The target is a putative DNA-binding protein of the MmcQ/YjbR family, from Actinomadura.

Target sequence: MKPETVAQHCLSLPDGTEDFPFGPQPAVYKTGGKIFALLAEDADPPRVSLKLPPDEVEALKAQYPATVLPGYHLNKRHWVTVLLEGDLDDEEILTLIDASHETVIQAIPKTRRPPSAR

Starting nanobody, numbered sequentially along the chain: QVQLVESGGGVVQTGDSLMLSCTVSGHIPSTSTMGWFRQTPRKQREFVAAISGSGDSTIYGNSVKGRFTVSRDNAKNMVYLRMNSLKPEDTAVYFCAVLNLGPRLYRIPKLYDYWGQGTQVTVSS

Here is the predicted structure of the unmutated complex.
Amino acid sequence: MKPETVAQHCLSLPDGTEDFPFGPQPAVYKTGGKIFALLAEDADPPRVSLKLPPDEVEALKAQYPATVLPGYHLNKRHWVTVLLEGDLDDEEILTLIDASHETVIQAIPKTRRPPSAR
Amino acid sequence: QVQLVESGGGVVQTGDSLMLSCTVSGHIPSTSTMGWFRQTPRKQREFVAAISGSGDSTIYGNSVKGRFTVSRDNAKNMVYLRMNSLKPEDTAVYFCAVLNLGPRLYRIPKLYDYWGQGTQVTVSS
């Protein structure tokens, strides 16, 4: 999967925004002020870090040990790093991005959620 | 031990309707997601539909959206797939499967813990 496709998909999700708080890389994607994706397009291979519930993190790492790695510089219980070149296909990676966005939104109290996520 | 048995497959004509059933025996968590997938000899297993443990959330593959309806009866441990407006492209072996997670990761077949043996659906022109 191309990093540009990840970026476009993150921005297409409800209230998705892009920021570069750490310099040119990684790109950071937020919804409701919370990070749901970090895209390291300059890594080899390119990769995206995503937030998921612990049971989903563990299931993905167990089934895709070469493609889904522990979160780098992130809480490893709630974060995975997904290689964009591996044994997950493009639609599966997009599903993981959607799942991260939902995970982050569901953790925000309804009164503080973006209007599109109410 | 958990077993899934699909039934209701058969040969039908283009435009017909068909209902598949999946009987779940053994214990699965009440929060488990139930999925329907289909397989042709030339293609990878395709996601068809999923339903959350409560039945409140349903998800459909783009090729079946608006034509297929997934439902479940937790009292009977049954999952159903109603297929309307069938097309030759719907010809496949249909599988039900259990994801011992919530529905977020519904599209990833490798994460499903239990699979049925499948039922053939053939749609003639």

Every structure and outcome here is a prediction, and nothing has been measured.

## Mutant 1

L101S+R104F+L105I changes three CDR3 residues. The nanobody's L101 rests on target D55 and E56, its L105 on E56 and L60, and its R104 forms salt bridges with E56 and E102. The mutant ranks far worse than the starting design and has no reliable pose. Losing a positive charge between acidic side chains is a plausible cause, though either leucine could matter too.

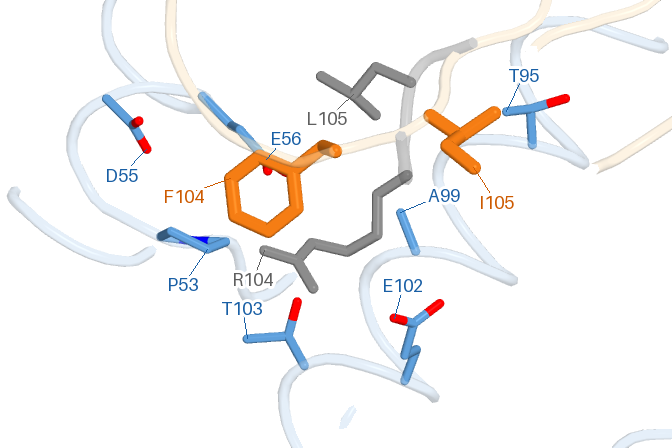
R104F and L105I overlaid on the earlier pose near target E56 and E102, with old side chains gray, new ones orange and target residues blue. These views use one predicted model apiece and draw its polar contacts as dashes; the text follows the consensus of the predictions, so the two can differ.

## Mutant 2

In L101F+R107A+I108Y, the L101 mutation is joined by changes to R107, which pairs with target E91, and I108, which sits against target Y64, E92 and L96. Predicted affinity is much lower, and the binder's placement becomes uncertain. Alanine cannot keep the salt bridge, and the aromatic rings may fit poorly.

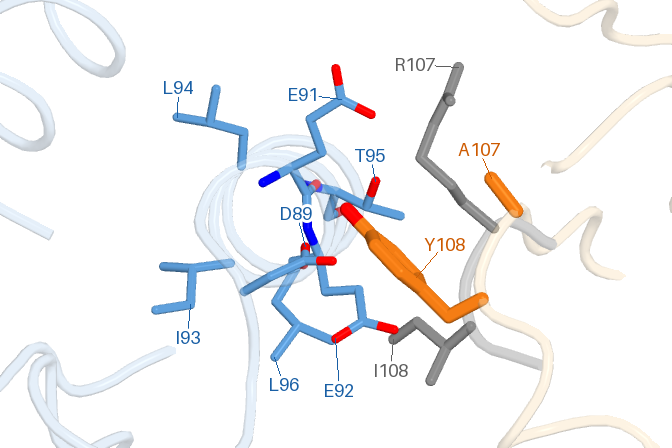
I108Y and R107A overlaid on the earlier pose near target E91, E92 and L96.

## Mutant 3

L105Y+R107D+K110L alters the leucine on target L60, the arginine at target E91, and K110, which hydrogen-bonds to the backbone of target Q63. The modelled interface deteriorates sharply, leaving no dependable pose. An aspartate facing E91 would probably turn attraction into repulsion.

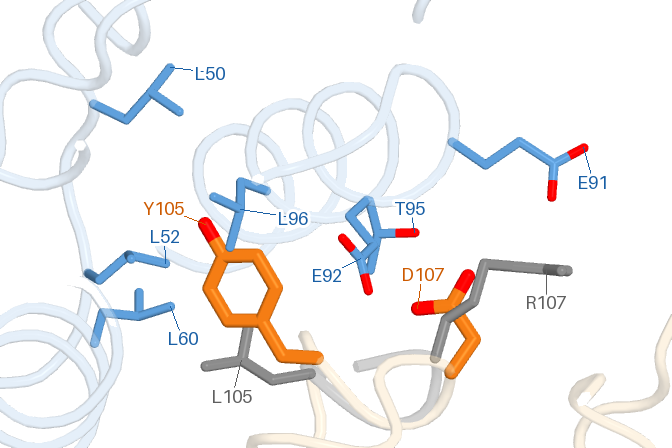
L105Y and R107D overlaid on the earlier pose near target L60 and E91.

## Mutant 4

R104M+L105I+K110W replaces the residues lying against target E56 and E102, L60, and Q63 and Y64, respectively. The modelled interaction gets much weaker, with no settled binding mode. Methionine has much of arginine's length but no charge, so shape alone may not suffice at 104.

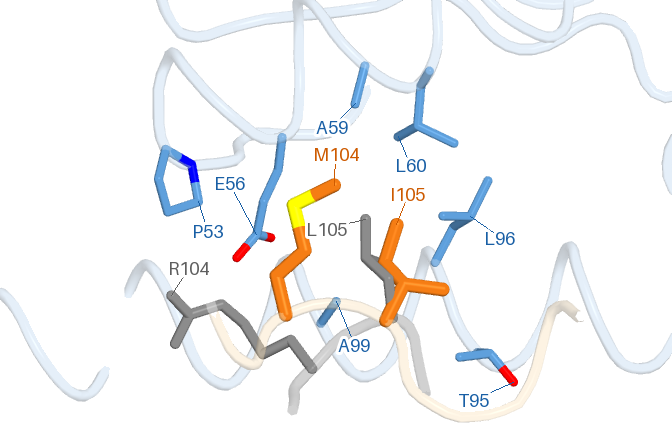
R104M and L105I overlaid on the earlier pose near target E56, L60 and A99.

## Mutant 5

R104M+Y106H+K110Y changes the same two basic residues, along with Y106, which only grazes target T95. It ranks far worse and cannot be placed with confidence. L105 is intact here, so suspicion falls on removing positive charges from a loop that faces an acidic surface.

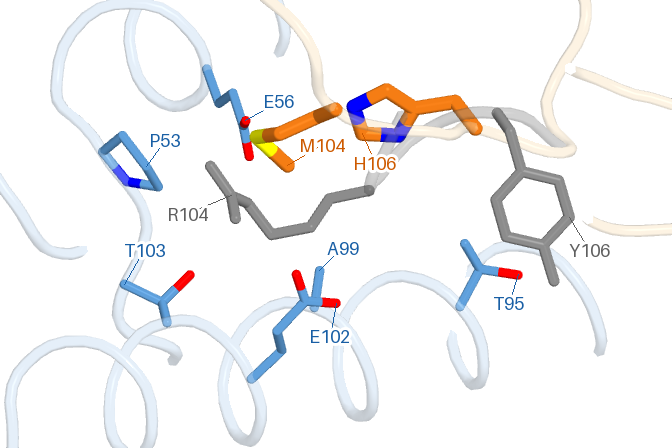
R104M and Y106H overlaid on the earlier pose near target E56, T95 and E102.

## Mutant 6

L101I+L105I+R107K swaps in close chemical relatives for the leucines flanking target E56 and the arginine paired with target E91. Predicted affinity is far lower, and no convincing complex forms. Since charge and hydrophobicity are preserved, geometry probably matters: isoleucine branches nearer the backbone, and lysine lacks arginine's broad hydrogen-bonding tip.

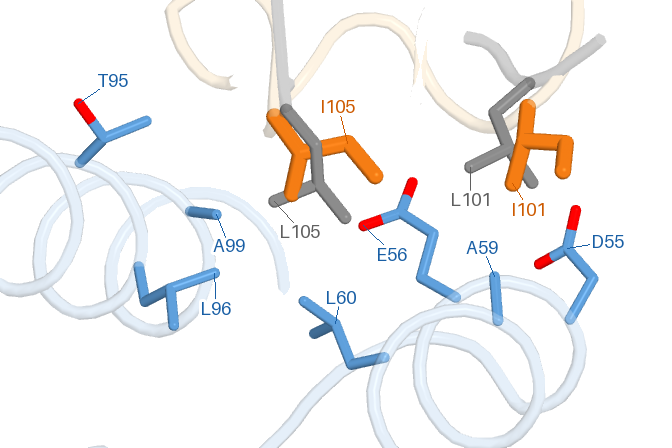
L105I and L101I near target D55, E56 and L60.

## Mutant 7

Y106Q+R107E+K110R changes the two residues touching target T95 and the lysine beside target Q63 and Y64. The modelled interface deteriorates badly, and the pose is unreliable. Charge reversal next to target E91 is the likeliest culprit, although it is not tested alone.

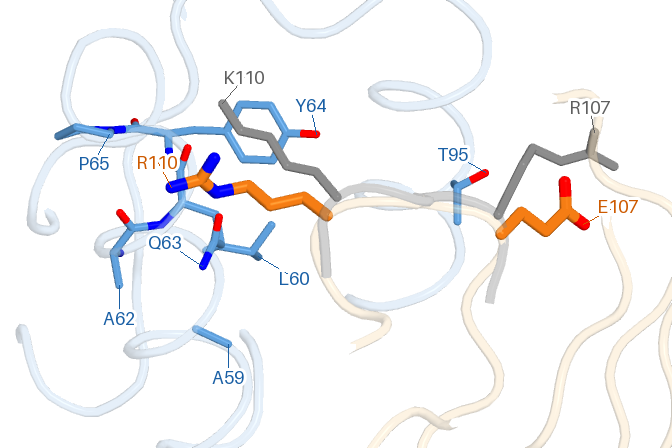
K110R and R107E overlaid on the earlier pose near target Q63, Y64 and T95.

## Mutant 8

T31K+R104W+I108N combines a CDR1 position that has no lasting target contact with the doubly salt-bridged R104 and the I108 resting on target Y64 and L96. This ranks far worse, with no well-defined pose. Tryptophan gives up the charge pairing and asparagine puts a polar group on a hydrophobic patch, and either could be costly.

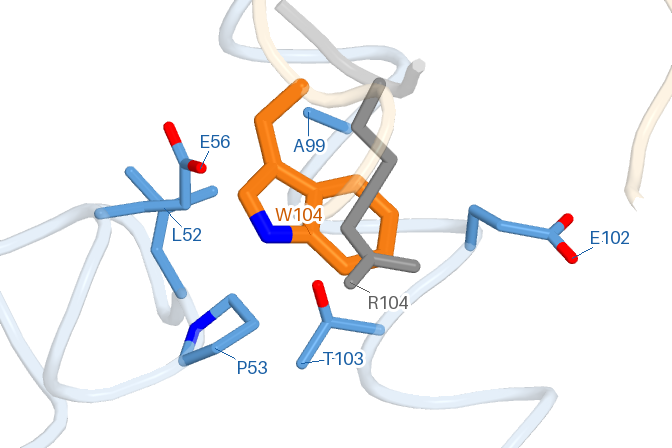
R104W near target P53, E56 and E102.

## Mutant 9

L105Y+Y106I+P109Y replaces the leucine on target E56 and L60, plus two residues that just brush target T95 and E92. The modelled interaction gets weaker, so the starting design remains the best design so far.

Y105 hydrogen-bonds to target E56 and lies against L96 and A99 in place of L60, while I106 and Y109 make no lasting contact. The binder's R104 gains a hydrogen bond to target T103, but I108 loses target L96 and K110 loses its backbone bond to Q63. The larger ring may shift the loop, costing more than the new bonds return.

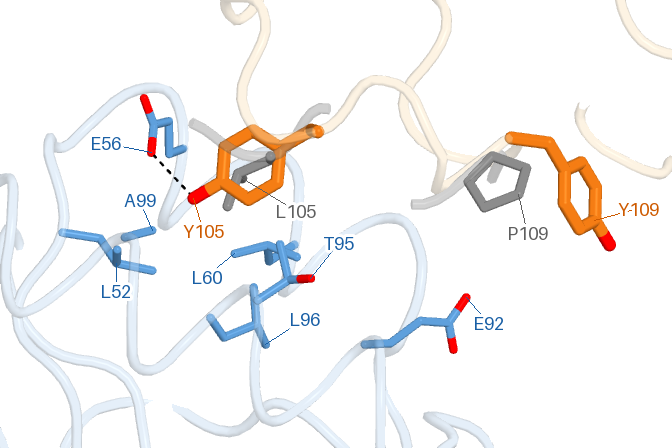
L105Y and P109Y near target E56, L60, E92 and L96.

## Mutant 10

G53L+G55D+I108F changes two CDR2 glycines, neither in steady contact, and the isoleucine on target Y64, E92 and L96. The modelled interface improves, and this becomes the best design so far, with all three mutations carried forward.

F108 keeps the isoleucine's partners and also reaches target L88 and T95. The binder's Y106 settles onto T95, and R107 hydrogen-bonds to T95 and touches E92, although K110 loses its backbone bond to target Q63. Fuller packing at 108 may help. The new CDR2 residues stay off the target but could act indirectly by stiffening their loop.

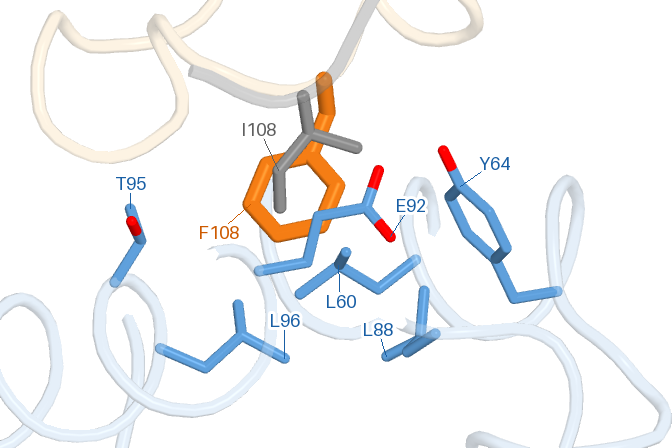
I108F among target Y64, L88, E92, T95 and L96.

## Mutant 11

S30D+T31K+N100E puts charges at two CDR1 positions and one in CDR3, none of which holds a target contact. Predicted affinity is essentially unchanged, and the mutations are not kept. The new side chains also stay clear of the target, which probably explains the indifference.

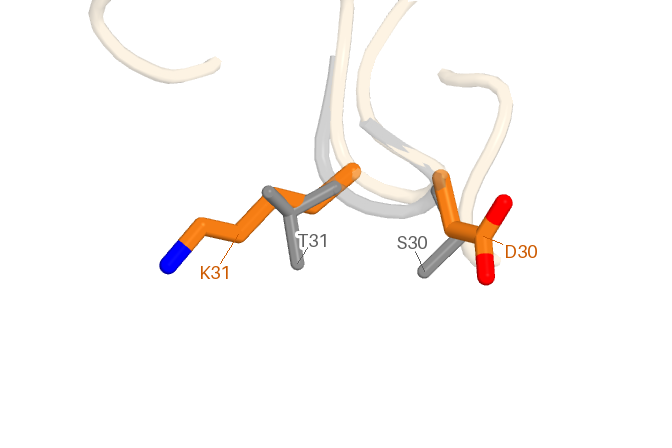
S30D and T31K, with no target residue close enough to draw.

## Mutant 12

R104Y+F108Y+K110L alters the arginine between target E56 and E102, the phenylalanine reaching target L88 and L96, and the lysine on target Q63 and Y64. Against mutant 10, the modelled interaction gets far weaker and the pose is lost. Two positive charges disappear, and the added hydroxyl at 108 may be awkward among the leucines.

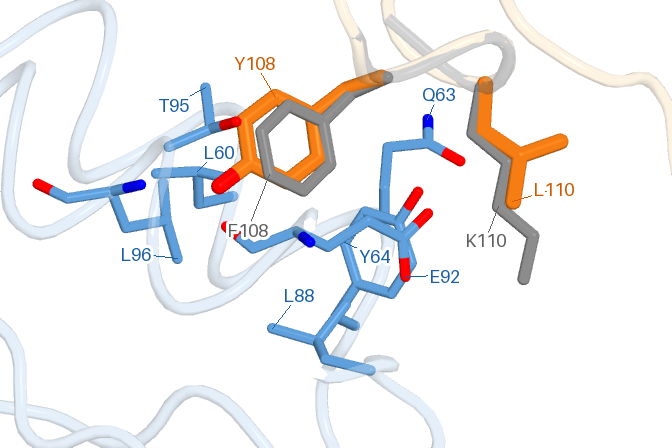
F108Y and K110L overlaid on the earlier pose near target Q63, Y64 and L88.

## Mutant 13

T31K+P103F+F108L changes two noncontacting residues, in CDR1 and CDR3, and the ring lying on target Y64, L88, E92, T95 and L96. Predicted affinity is higher, making this the best design so far, and all three mutations stay.

L108 keeps those partners except L88. The binder's K110 gains a salt bridge with target D87, and its L111 now reaches target Y64. K31 and F103 make no steady contact. A smaller residue at 108, or the removal of proline at 103, may let the loop seat differently, but their effects cannot be separated.

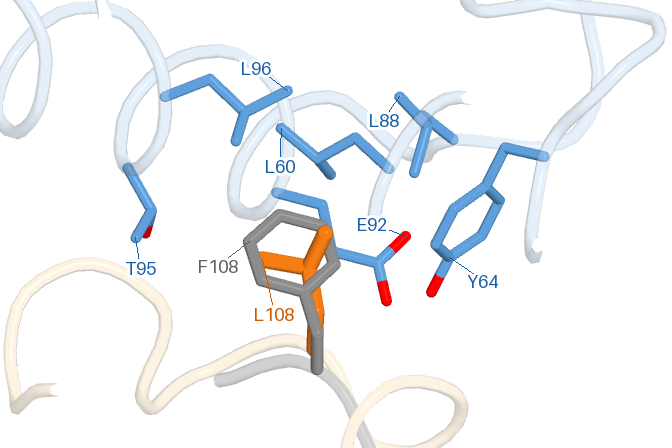
F108L among target L60, Y64, L88 and L96.

## Mutant 14

L53G+D55G+L108F restores the noncontacting CDR2 glycines and returns phenylalanine to the site on target Y64, E92, T95 and L96. It ranks far worse than mutant 13.

F108 adds target L60, and the binder's L101 touches target E56, but L105 loses L60 and R104 no longer packs against P53 and E102. Phenylalanine was part of the gain in mutant 10, so its size alone is a poor explanation. Its fit may depend on the surrounding loop, or the CDR2 residues may matter in a way the contacts do not reveal.

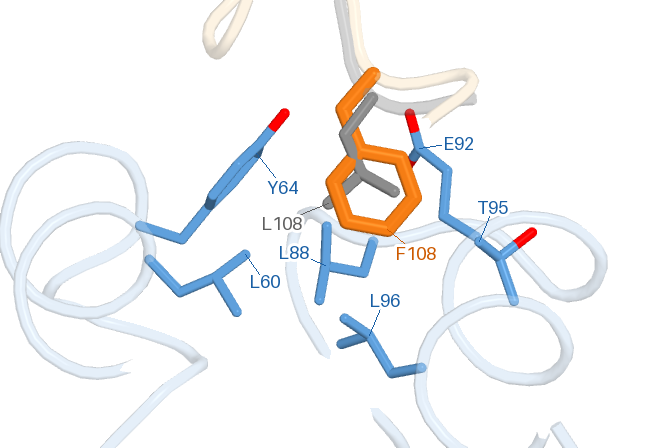
L108F among target L60, Y64, T95 and L96.

## Mutant 15

N100G+R104Y+L108N changes the noncontacting N100, the arginine bridging target E56 and E102, and the leucine on target Y64 and L96. The modelled interface deteriorates severely, with no trustworthy pose. As in mutant 8, a charged anchor and a hydrophobic one are removed together, which probably accounts for it.

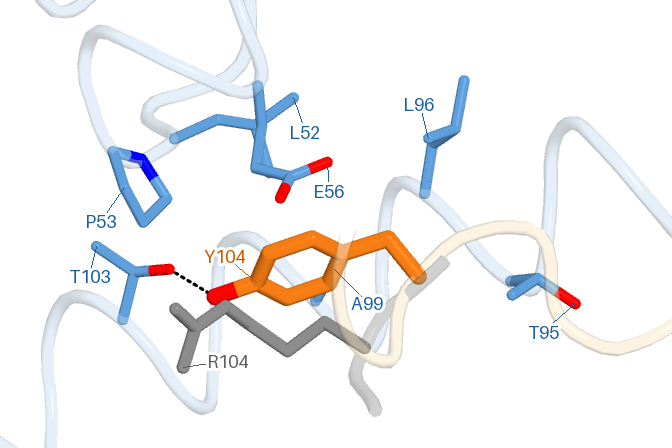
R104Y near target P53, E56 and A99.

## Mutant 16

R104P+Y106H+L108F replaces that same arginine, the tyrosine now resting on target T95, and the leucine against target Y64 and L96. Predicted affinity is much lower, and the binder finds no consistent placement. Proline removes the salt bridges and restricts the backbone, a likely burden whatever the other mutations do.

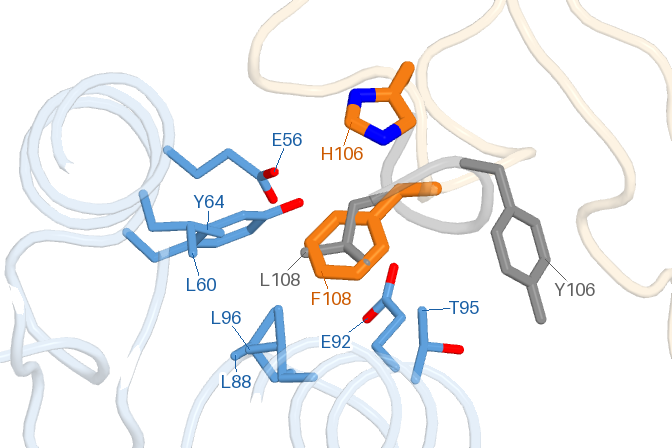
L108F and Y106H near target Y64, T95 and L96.

## What the predictions favor

The best design overall is mutant 13, which carries T31K+G53L+G55D+P103F+I108L relative to the start. It ranks far better than the starting nanobody and has a confidently modelled interface.

Final sequence: QVQLVESGGGVVQTGDSLMLSCTVSGHIPSKSTMGWFRQTPRKQREFVAAISLSDDSTIYGNSVKGRFTVSRDNAKNMVYLRMNSLKPEDTAVYFCAVLNLGFRLYRLPKLYDYWGQGTQVTVSS

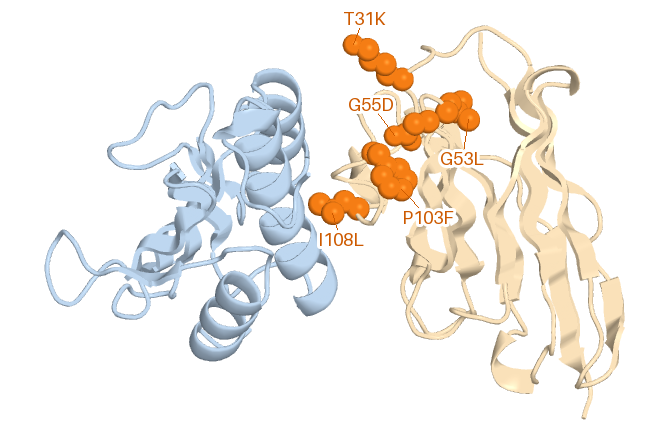
The final complex, with the target pale blue, the binder pale orange and the side chains that differ from the start as orange spheres.

CDR3 carries the interface, against a largely helical surface that mixes acidic and hydrophobic residues. The predictions favor arginine at binder position 104, pairing with target E56 and E102, and at 107, lying along target E91 and E92 and hydrogen-bonding to T95. Lysine at 110 suits target Y64 and D87. Every mutant that replaces one of these three loses its pose, though always with other mutations present.

For packing, the models favor leucine at 101 on target D55, at 105 on E56 and L60, and at 111 on A59, L60, Q63 and Y64, although 111 is never varied. Y106 covers target T95. Position 108 suits a hydrophobic side chain against target Y64 and L96: leucine in the best design, or phenylalanine in some backgrounds.

The predictions argue against neutral or acidic replacements for the basic residues, and against asparagine or tyrosine at 108. Even conservative swaps within CDR3 can be costly, and the best design's L53 and D55 are worth keeping despite having no steady contact with the target.